The target is a DUF1844 domain-containing protein from Desulfobacteraceae.

Target sequence: MSEGKGFTMKNGQGPSGKGKKMPTVDFSTFILSLYSSALVQLGEMEDPTTGQKGKNLDLGRQTIDMIVMLEEKTRGNLDNDEANLIKSLVHEVRLAFVRAKG

Starting nanobody, numbered sequentially along the chain: EVQLQASGGGLVQAGGSLRLSCAASRSVVSNYTIGWYRQAPGKQRELVASITSRDLKIYPDSVKGRFAISRDNAENTVYLQMNSLKPEDTAVYYCNTIYAFPNDFWGQGTQVTVSS

Predicted structure:
Amino acid sequence: MSEGKGFTMKNGQGPSGKGKKMPTVDFSTFILSLYSSALVQLGEMEDPTTGQKGKNLDLGRQTIDMIVMLEEKTRGNLDNDEANLIKSLVHEVRLAFVRAKG
Amino acid sequence: EVQLQASGGGLVQAGGSLRLSCAASRSVVSNYTIGWYRQAPGKQRELVASITSRDLKIYPDSVKGRFAISRDNAENTVYLQMNSLKPEDTAVYYCNTIYAFPNDFWGQGTQVTVSS
Repeated sequence: MSEGKGFTMKNGQGPSGKGKKMPTVDFSTFILSLYSSALVQLGEMEDPTTGQKGKNLDLGRQTIDMIVMLEEKTRGNLDNDEANLIKSLVHEVRLAFVRAKG
Repeated sequence: EVQLQASGGGLVQAGGSLRLSCAASRSVVSNYTIGWYRQAPGKQRELVASITSRDLKIYPDSVKGRFAISRDNAENTVYLQMNSLKPEDTAVYYCNTIYAFPNDFWGQGTQVTVSS
């Protein structure tokens, strides 16, 4: 399975990855992954795959806009923990953007 | 490439406690969002705790009040303190970074078995 699909190019590789098992997608995991991606794009977090920091403010802004849109679209449909999480992450990523602009 | 290794599992009676450790191959735990996941036989892997670089901690209702995630940057390790364990907590537990979903590499998990 390698043709134009999905989230991964590597399935069940190596002994420690035997029988590859993906986490169940939930809102908190998804929004945390977007938050981490934004921090990488803004240069605040090292990219875990390359081990390097870079900065792409346009891409970072786009990711922030996705998080903000998700907060708006999910309003009234989240449990308390999810709602508190995304509210906190929107605040933090906006501050990270200000820091990245510098 | 960051490699994470979970350890500290074992057999414990219901109501007991265990502390799991997630050690990184290099000094990066302060910089990443780290999640603890578990997978019971025949079930999908599920998130049971996460911690951001700003120490925001997240737990699903099934473990809230019983599990506590923490980070020790000097030891480059993330911990999962599990208290008041129940038989339904029996699973293999994994830790990984939460970044650019989904994650492709999972190290060996650590087995937690809770007997009634």

All structures and binding effects described here were computed, not measured.

The first mutant combined Y99→N, F101→W and F105→L in CDR3, and predicted affinity decreased. No reliable pose emerged. Binder Y99 had lain against target S36, S37, V40, M45, D47 and P48, hydrogen-bonding to D47. A small asparagine probably could not cover that surface, although the other swaps may have contributed.

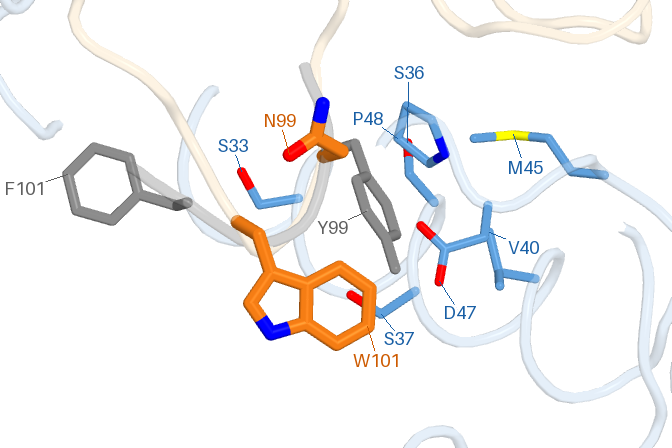
Y99→N and F101→W near target S36, V40 and P48, with old side chains gray, new ones orange and target residues blue. Throughout, dashed lines are the polar contacts of just the one model drawn; some don't hold up in repeat predictions, and the text doesn't count them.

N31→W in CDR1 with P102→L in CDR3 was predicted to be harmless, but no improvement. The asparagine had rested on target M45; in a shifted pose, the tryptophan only grazed M45 and E46. Either residue at binder position 102 just brushed target M22. The starting sequence remained the working design.

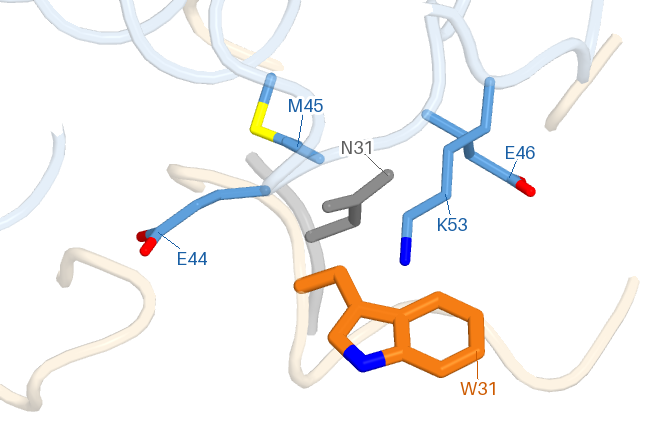
N31→W beside target M45 and E46.

With Y32→F and T33→S in CDR1 and Y59→F in CDR2, predicted affinity decreased sharply. The complex could not be modelled with confidence. The swaps removed the hydroxyl of binder Y32, which had hydrogen-bonded to target E46, and the methyl of T33, a hydrogen-bond partner of target S36. Their separate effects were unclear.

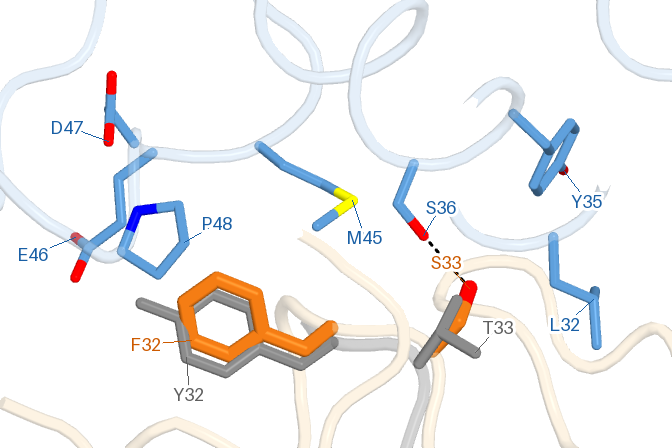
Y32→F and T33→S near target S36, M45 and E46.

F101→P alone left predicted affinity essentially unchanged and was not kept. The phenylalanine had touched target V25, whereas the proline skimmed T49. Binder N31 left target M45, but V2 gained a backbone hydrogen bond with target P48, perhaps in compensation.

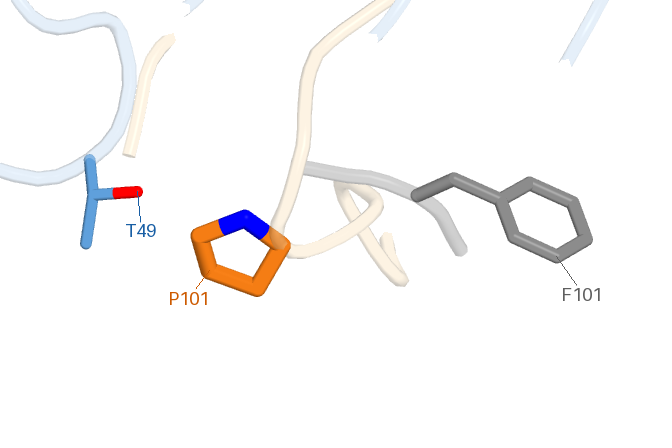
F101→P near target T49, with the old binder laid onto the new pose.

Y32→F returned alongside S50→T in CDR2 and D104→S in CDR3, and the combination was predicted to be neutral. The phenylalanine kept the ring contacts with target M45, E46 and P48 without the hydrogen bond, so the hydroxyl seemed dispensable here. The threonine reached target L32, while binder position 104 stayed clear of the target.

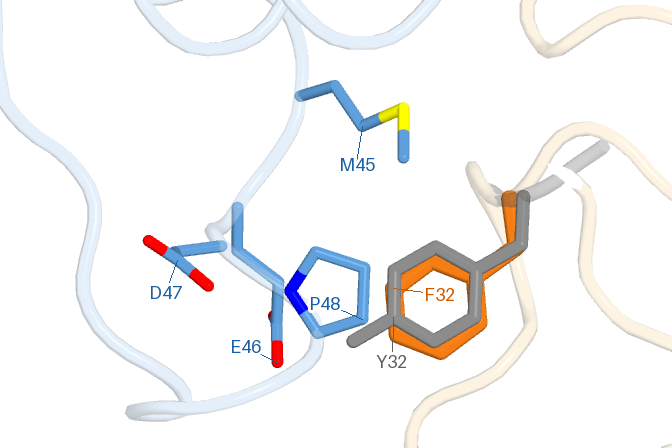
Y32→F against target M45, E46 and P48.

Predicted affinity held level with R26→Y in CDR1 and S50→I. The isoleucine settled against target L32, which serine had hardly reached, but the pose moved and binder I98 lost target S33. Binder position 26 made no lasting contact either way. The working design was still the original.

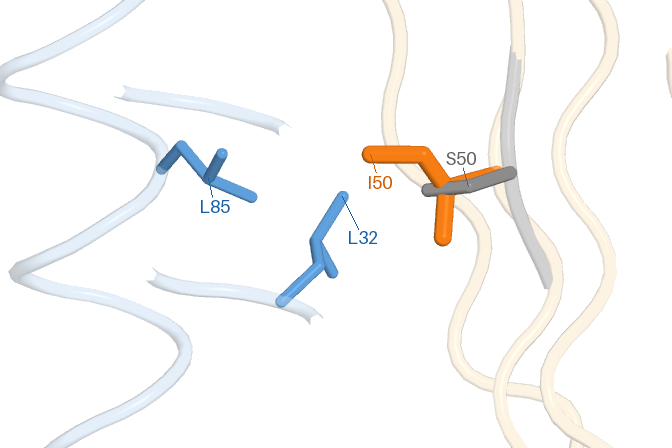
S50→I near target L32 and L85, with the old binder laid onto the new pose.

S30→G in CDR1 and S53→I in CDR2 increased predicted affinity, and this mutant became the working design. Serine 53 had scarcely touched target L39; isoleucine nestled against both L39 and M45, a plausible hydrophobic gain. Glycine 30 made no steady contact, though it may have eased a shift in pose. Binder N31 and Y32 left target M45 and F101 left V25, while N31 hydrogen-bonded to E46 and V2 engaged P48.

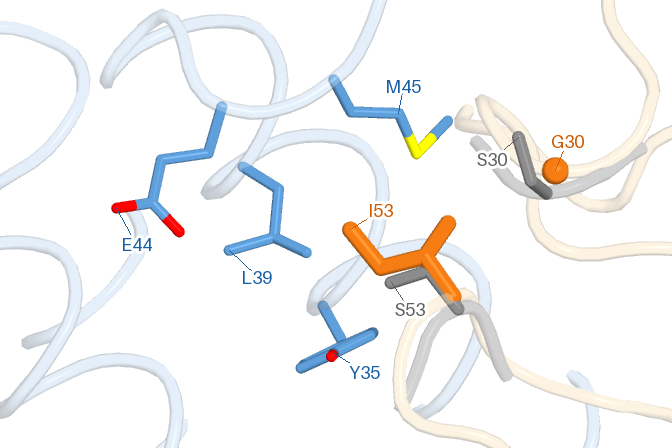
S53→I and S30→G, with target Y35, L39, E44 and M45.

The next mutant, carrying V28→T and N31→S in CDR1 and A100→F in CDR3, was predicted to be helpful and was carried forward. Alanine 100 had only brushed target S33 and S37, but phenylalanine extended to hydrophobic L34. Serine 31 stayed against target E46, now bonded backbone to backbone, and binder position 28 remained out of contact. Either new interaction could account for the gain.

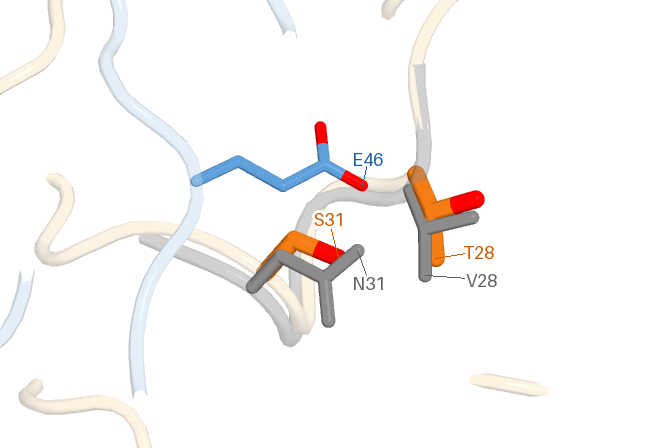
N31→S and V28→T, with target E46.

On its own, Y32→N was predicted to be harmful. Asparagine preserved a hydrogen bond to target E46 but lost the packing against E46 and P48, and binder Y99 lost its bond to target D47. Taken with the tolerated phenylalanine, this suggested that the ring mattered more than the hydroxyl.

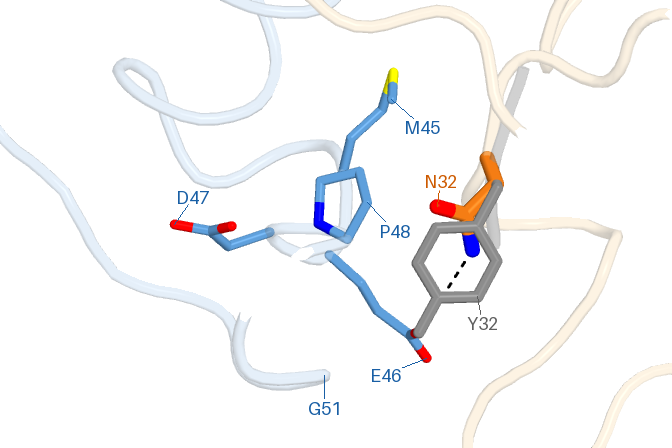
Y32→N beside target E46, D47 and P48.

S31→N, Y32→R and the CDR3 swap T97→M together brought a large decrease in predicted affinity. No dependable pose was found. Binder Y32 and T97 had both leaned on target P48, and long, flexible replacements may have fitted poorly there, despite the acidic residues available to arginine.

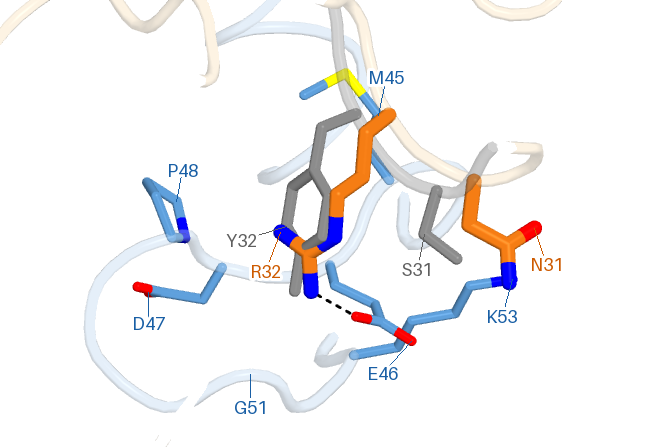
Y32→R and S31→N near target E46, D47 and P48.

The single swap T97→L was predicted to be very harmful. Leucine still touched target P48, but the pose shifted, and binder E1, V2 and S31 lost their backbone hydrogen bonds to target T49, P48 and E46, respectively. The larger side chain probably pushed this target loop out of register.

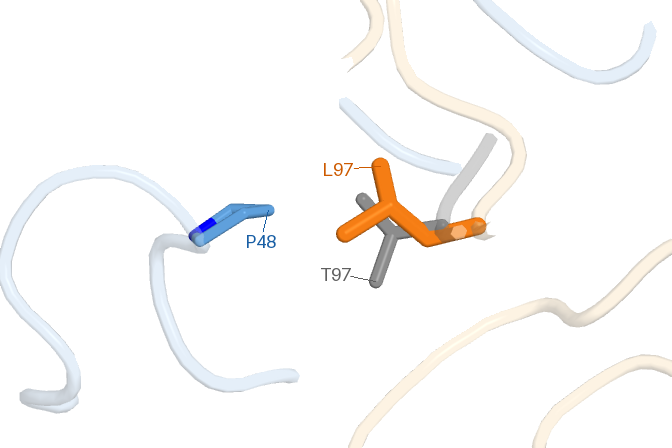
T97→L beside target P48.

Predicted affinity decreased with T52→S in CDR2 plus T97→F and I98→V in CDR3. Valine retained the isoleucine's contacts with target L32, S33 and S36, whereas serine largely lost the threonine's hold on Y35. Phenylalanine met target P48, but binder V2 lost its packing there and E1 its bond to T49, again suggesting crowding at position 97.

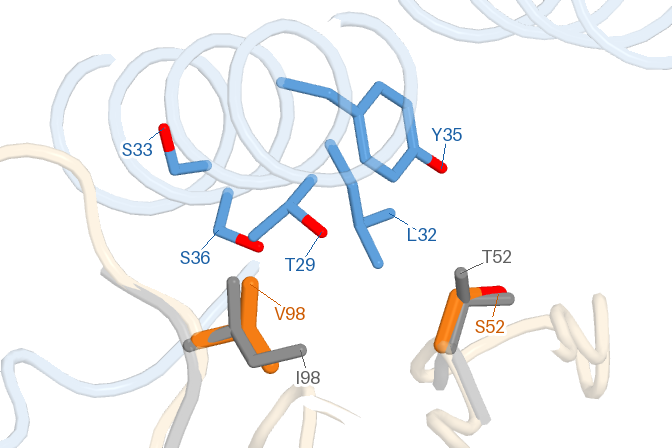
I98→V and T52→S near target L32, S33, Y35 and S36.

Y99→S with F101→V also lowered predicted affinity. The tyrosine had spanned target S36, S37, V40, D47, P48 and T49; serine retained only P48. Binder position 101 merely skimmed target T49 before and after, making the lost tyrosine surface the likelier cause.

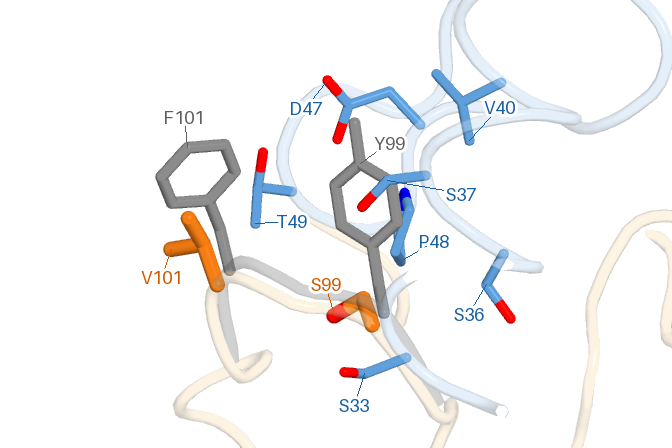
Y99→S and F101→V near target S36, V40, P48 and T49.

For T33→V, predicted affinity increased, giving a new working design. Threonine had hydrogen-bonded to target S36. Valine, similar in shape but with a methyl in place of the hydroxyl, packed against target Y35 and M45 instead. Nonpolar contact apparently repaid more than the hydrogen bond had been worth.

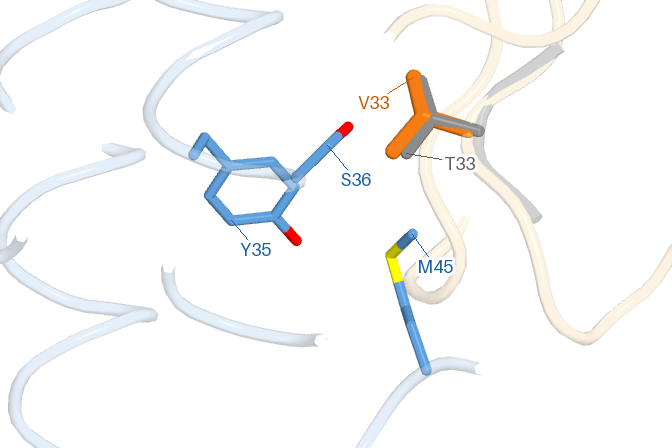
T33→V among target Y35, S36 and M45.

S50→G and L56→H in CDR2, together with Y99→K, were predicted to be harmless but were not adopted. Lysine gave up much of the tyrosine's surface, yet kept target P48 and hydrogen-bonded to T49. Glycine lost a marginal contact with target L32, histidine pressed more closely on L85, and binder R45 bonded to the target's K21 backbone. These gains may have offset the missing ring.

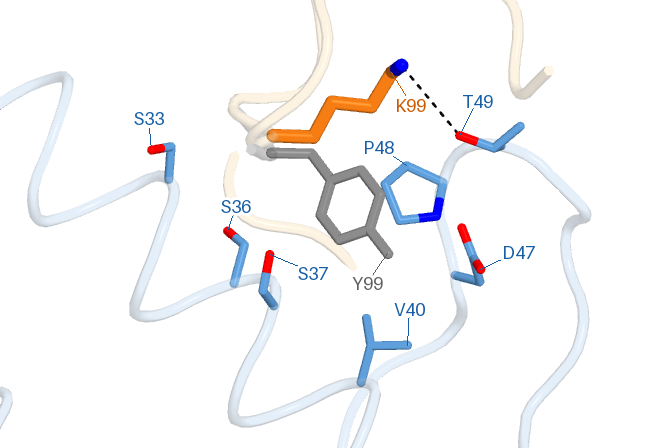
Y99→K near target V40, D47, P48 and T49.

A steep decrease in predicted affinity followed Y32→W with R54→E in CDR2. Tryptophan lay on target M45, abandoning the tyrosine's contacts with E46 and P48. Glutamate traded a salt bridge with target E44 for one with R99, removing a close pairing of like charges. Binder I53 also lost target M45, and E1 its bond to T49. Relieving the repulsion was evidently not enough to rescue this pair.

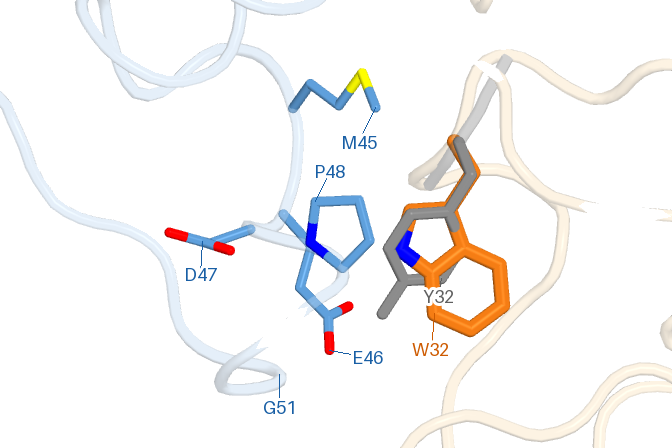
Y32→W near target M45, E46 and P48.

The CDR2 pair S50→D and I53→V was predicted to be strongly harmful. The shorter valine kept target M45 but no longer reached L39. Aspartate, like serine, hardly touched target L32, but placed a charge beside that hydrophobic residue. Lost packing and the cost of shielding a charge from water could both have contributed.

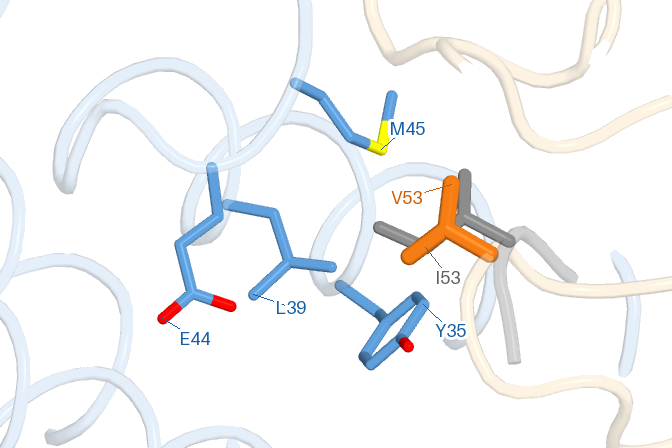
I53→V near target L39 and M45.

Combining I58→V in CDR2 with F101→P increased predicted affinity, and both swaps entered the working design. Valine kept the contacts with target L32 and L85, and neither residue at binder position 101 had a steady partner. The differences lay nearby: binder F100 added packing on target F30 and S33 and a backbone hydrogen bond to S37, while Y99 withdrew from D47 and T49. Proline may have reshaped CDR3, although that swap alone had been neutral in the starting sequence.

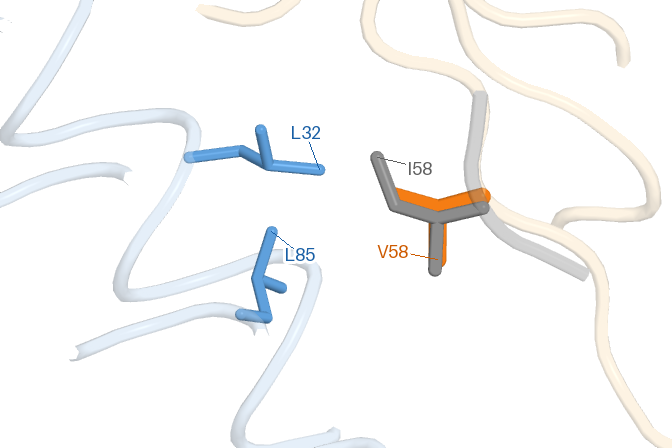
I58→V against target L32 and L85.

With S31→Y and Y59→E, predicted affinity fell substantially, and the mutant was set aside. Tyrosine still touched target E46 but lost the backbone hydrogen bond that serine had made. Binder position 59 had no steady contact before or after. Binder Y99 regained target D47, but framework Q44 lost its bonds to the target's M22 and P23, a distant change that the local contacts did not explain.

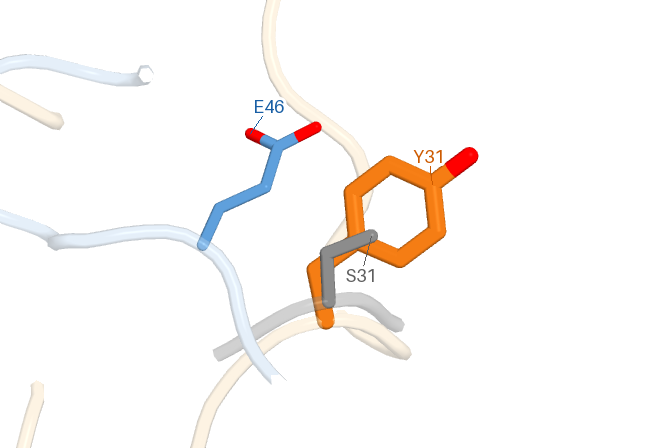
S31→Y beside target E46.

The best design overall carried V28→T, S30→G, N31→S, T33→V, S53→I, I58→V, A100→F and F101→P. Its interface was modelled with confidence, and its predicted affinity was far above that of the starting nanobody.

Final sequence: EVQLQASGGGLVQAGGSLRLSCAASRSTVGSYVIGWYRQAPGKQRELVASITIRDLKVYPDSVKGRFAISRDNAENTVYLQMNSLKPEDTAVYYCNTIYFPPNDFWGQGTQVTVSS

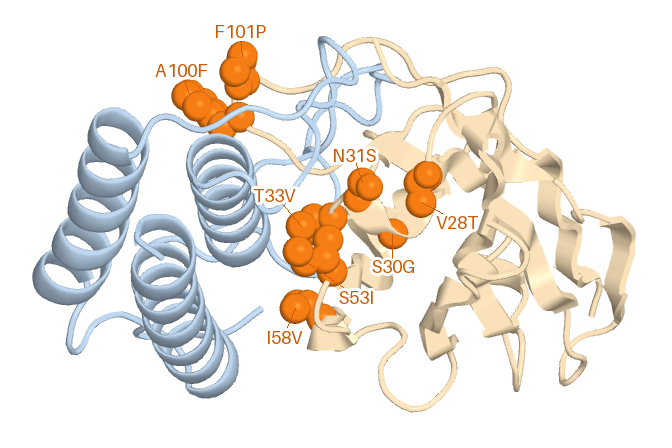
The final complex, with the target pale blue, the binder pale orange and the changed side chains as orange spheres.

The predictions favored nonpolar side chains against the target's helical surface and adjoining M45: binder V33 on Y35 and M45, I53 on L39 and M45, V58 on L32 and L85, and F100 on F30 and L34. Of these swaps, only the one at position 33 was tested alone. Binder T52, I98 and Y99 extended this contact, although lysine at 99 was tolerated alongside other changes.

On the target loop from E46 to T49, the predictions favored close fit: a tyrosine-sized ring at binder position 32, a compact threonine at 97, and backbone hydrogen bonds from E1, V2 and S31. Framework residues, including Y37, Q44, R45 and W106, held the target's K20 to T24 stretch, and binder R54 and K64 formed salt bridges with target E44 and D81. The models argued against bulk at binder position 97 and loss of the ring at 32. Less directly, from combined swaps, they disfavored tryptophan at 32, small polar residues at 99, and a charge at 50 paired with a shorter side chain at 53.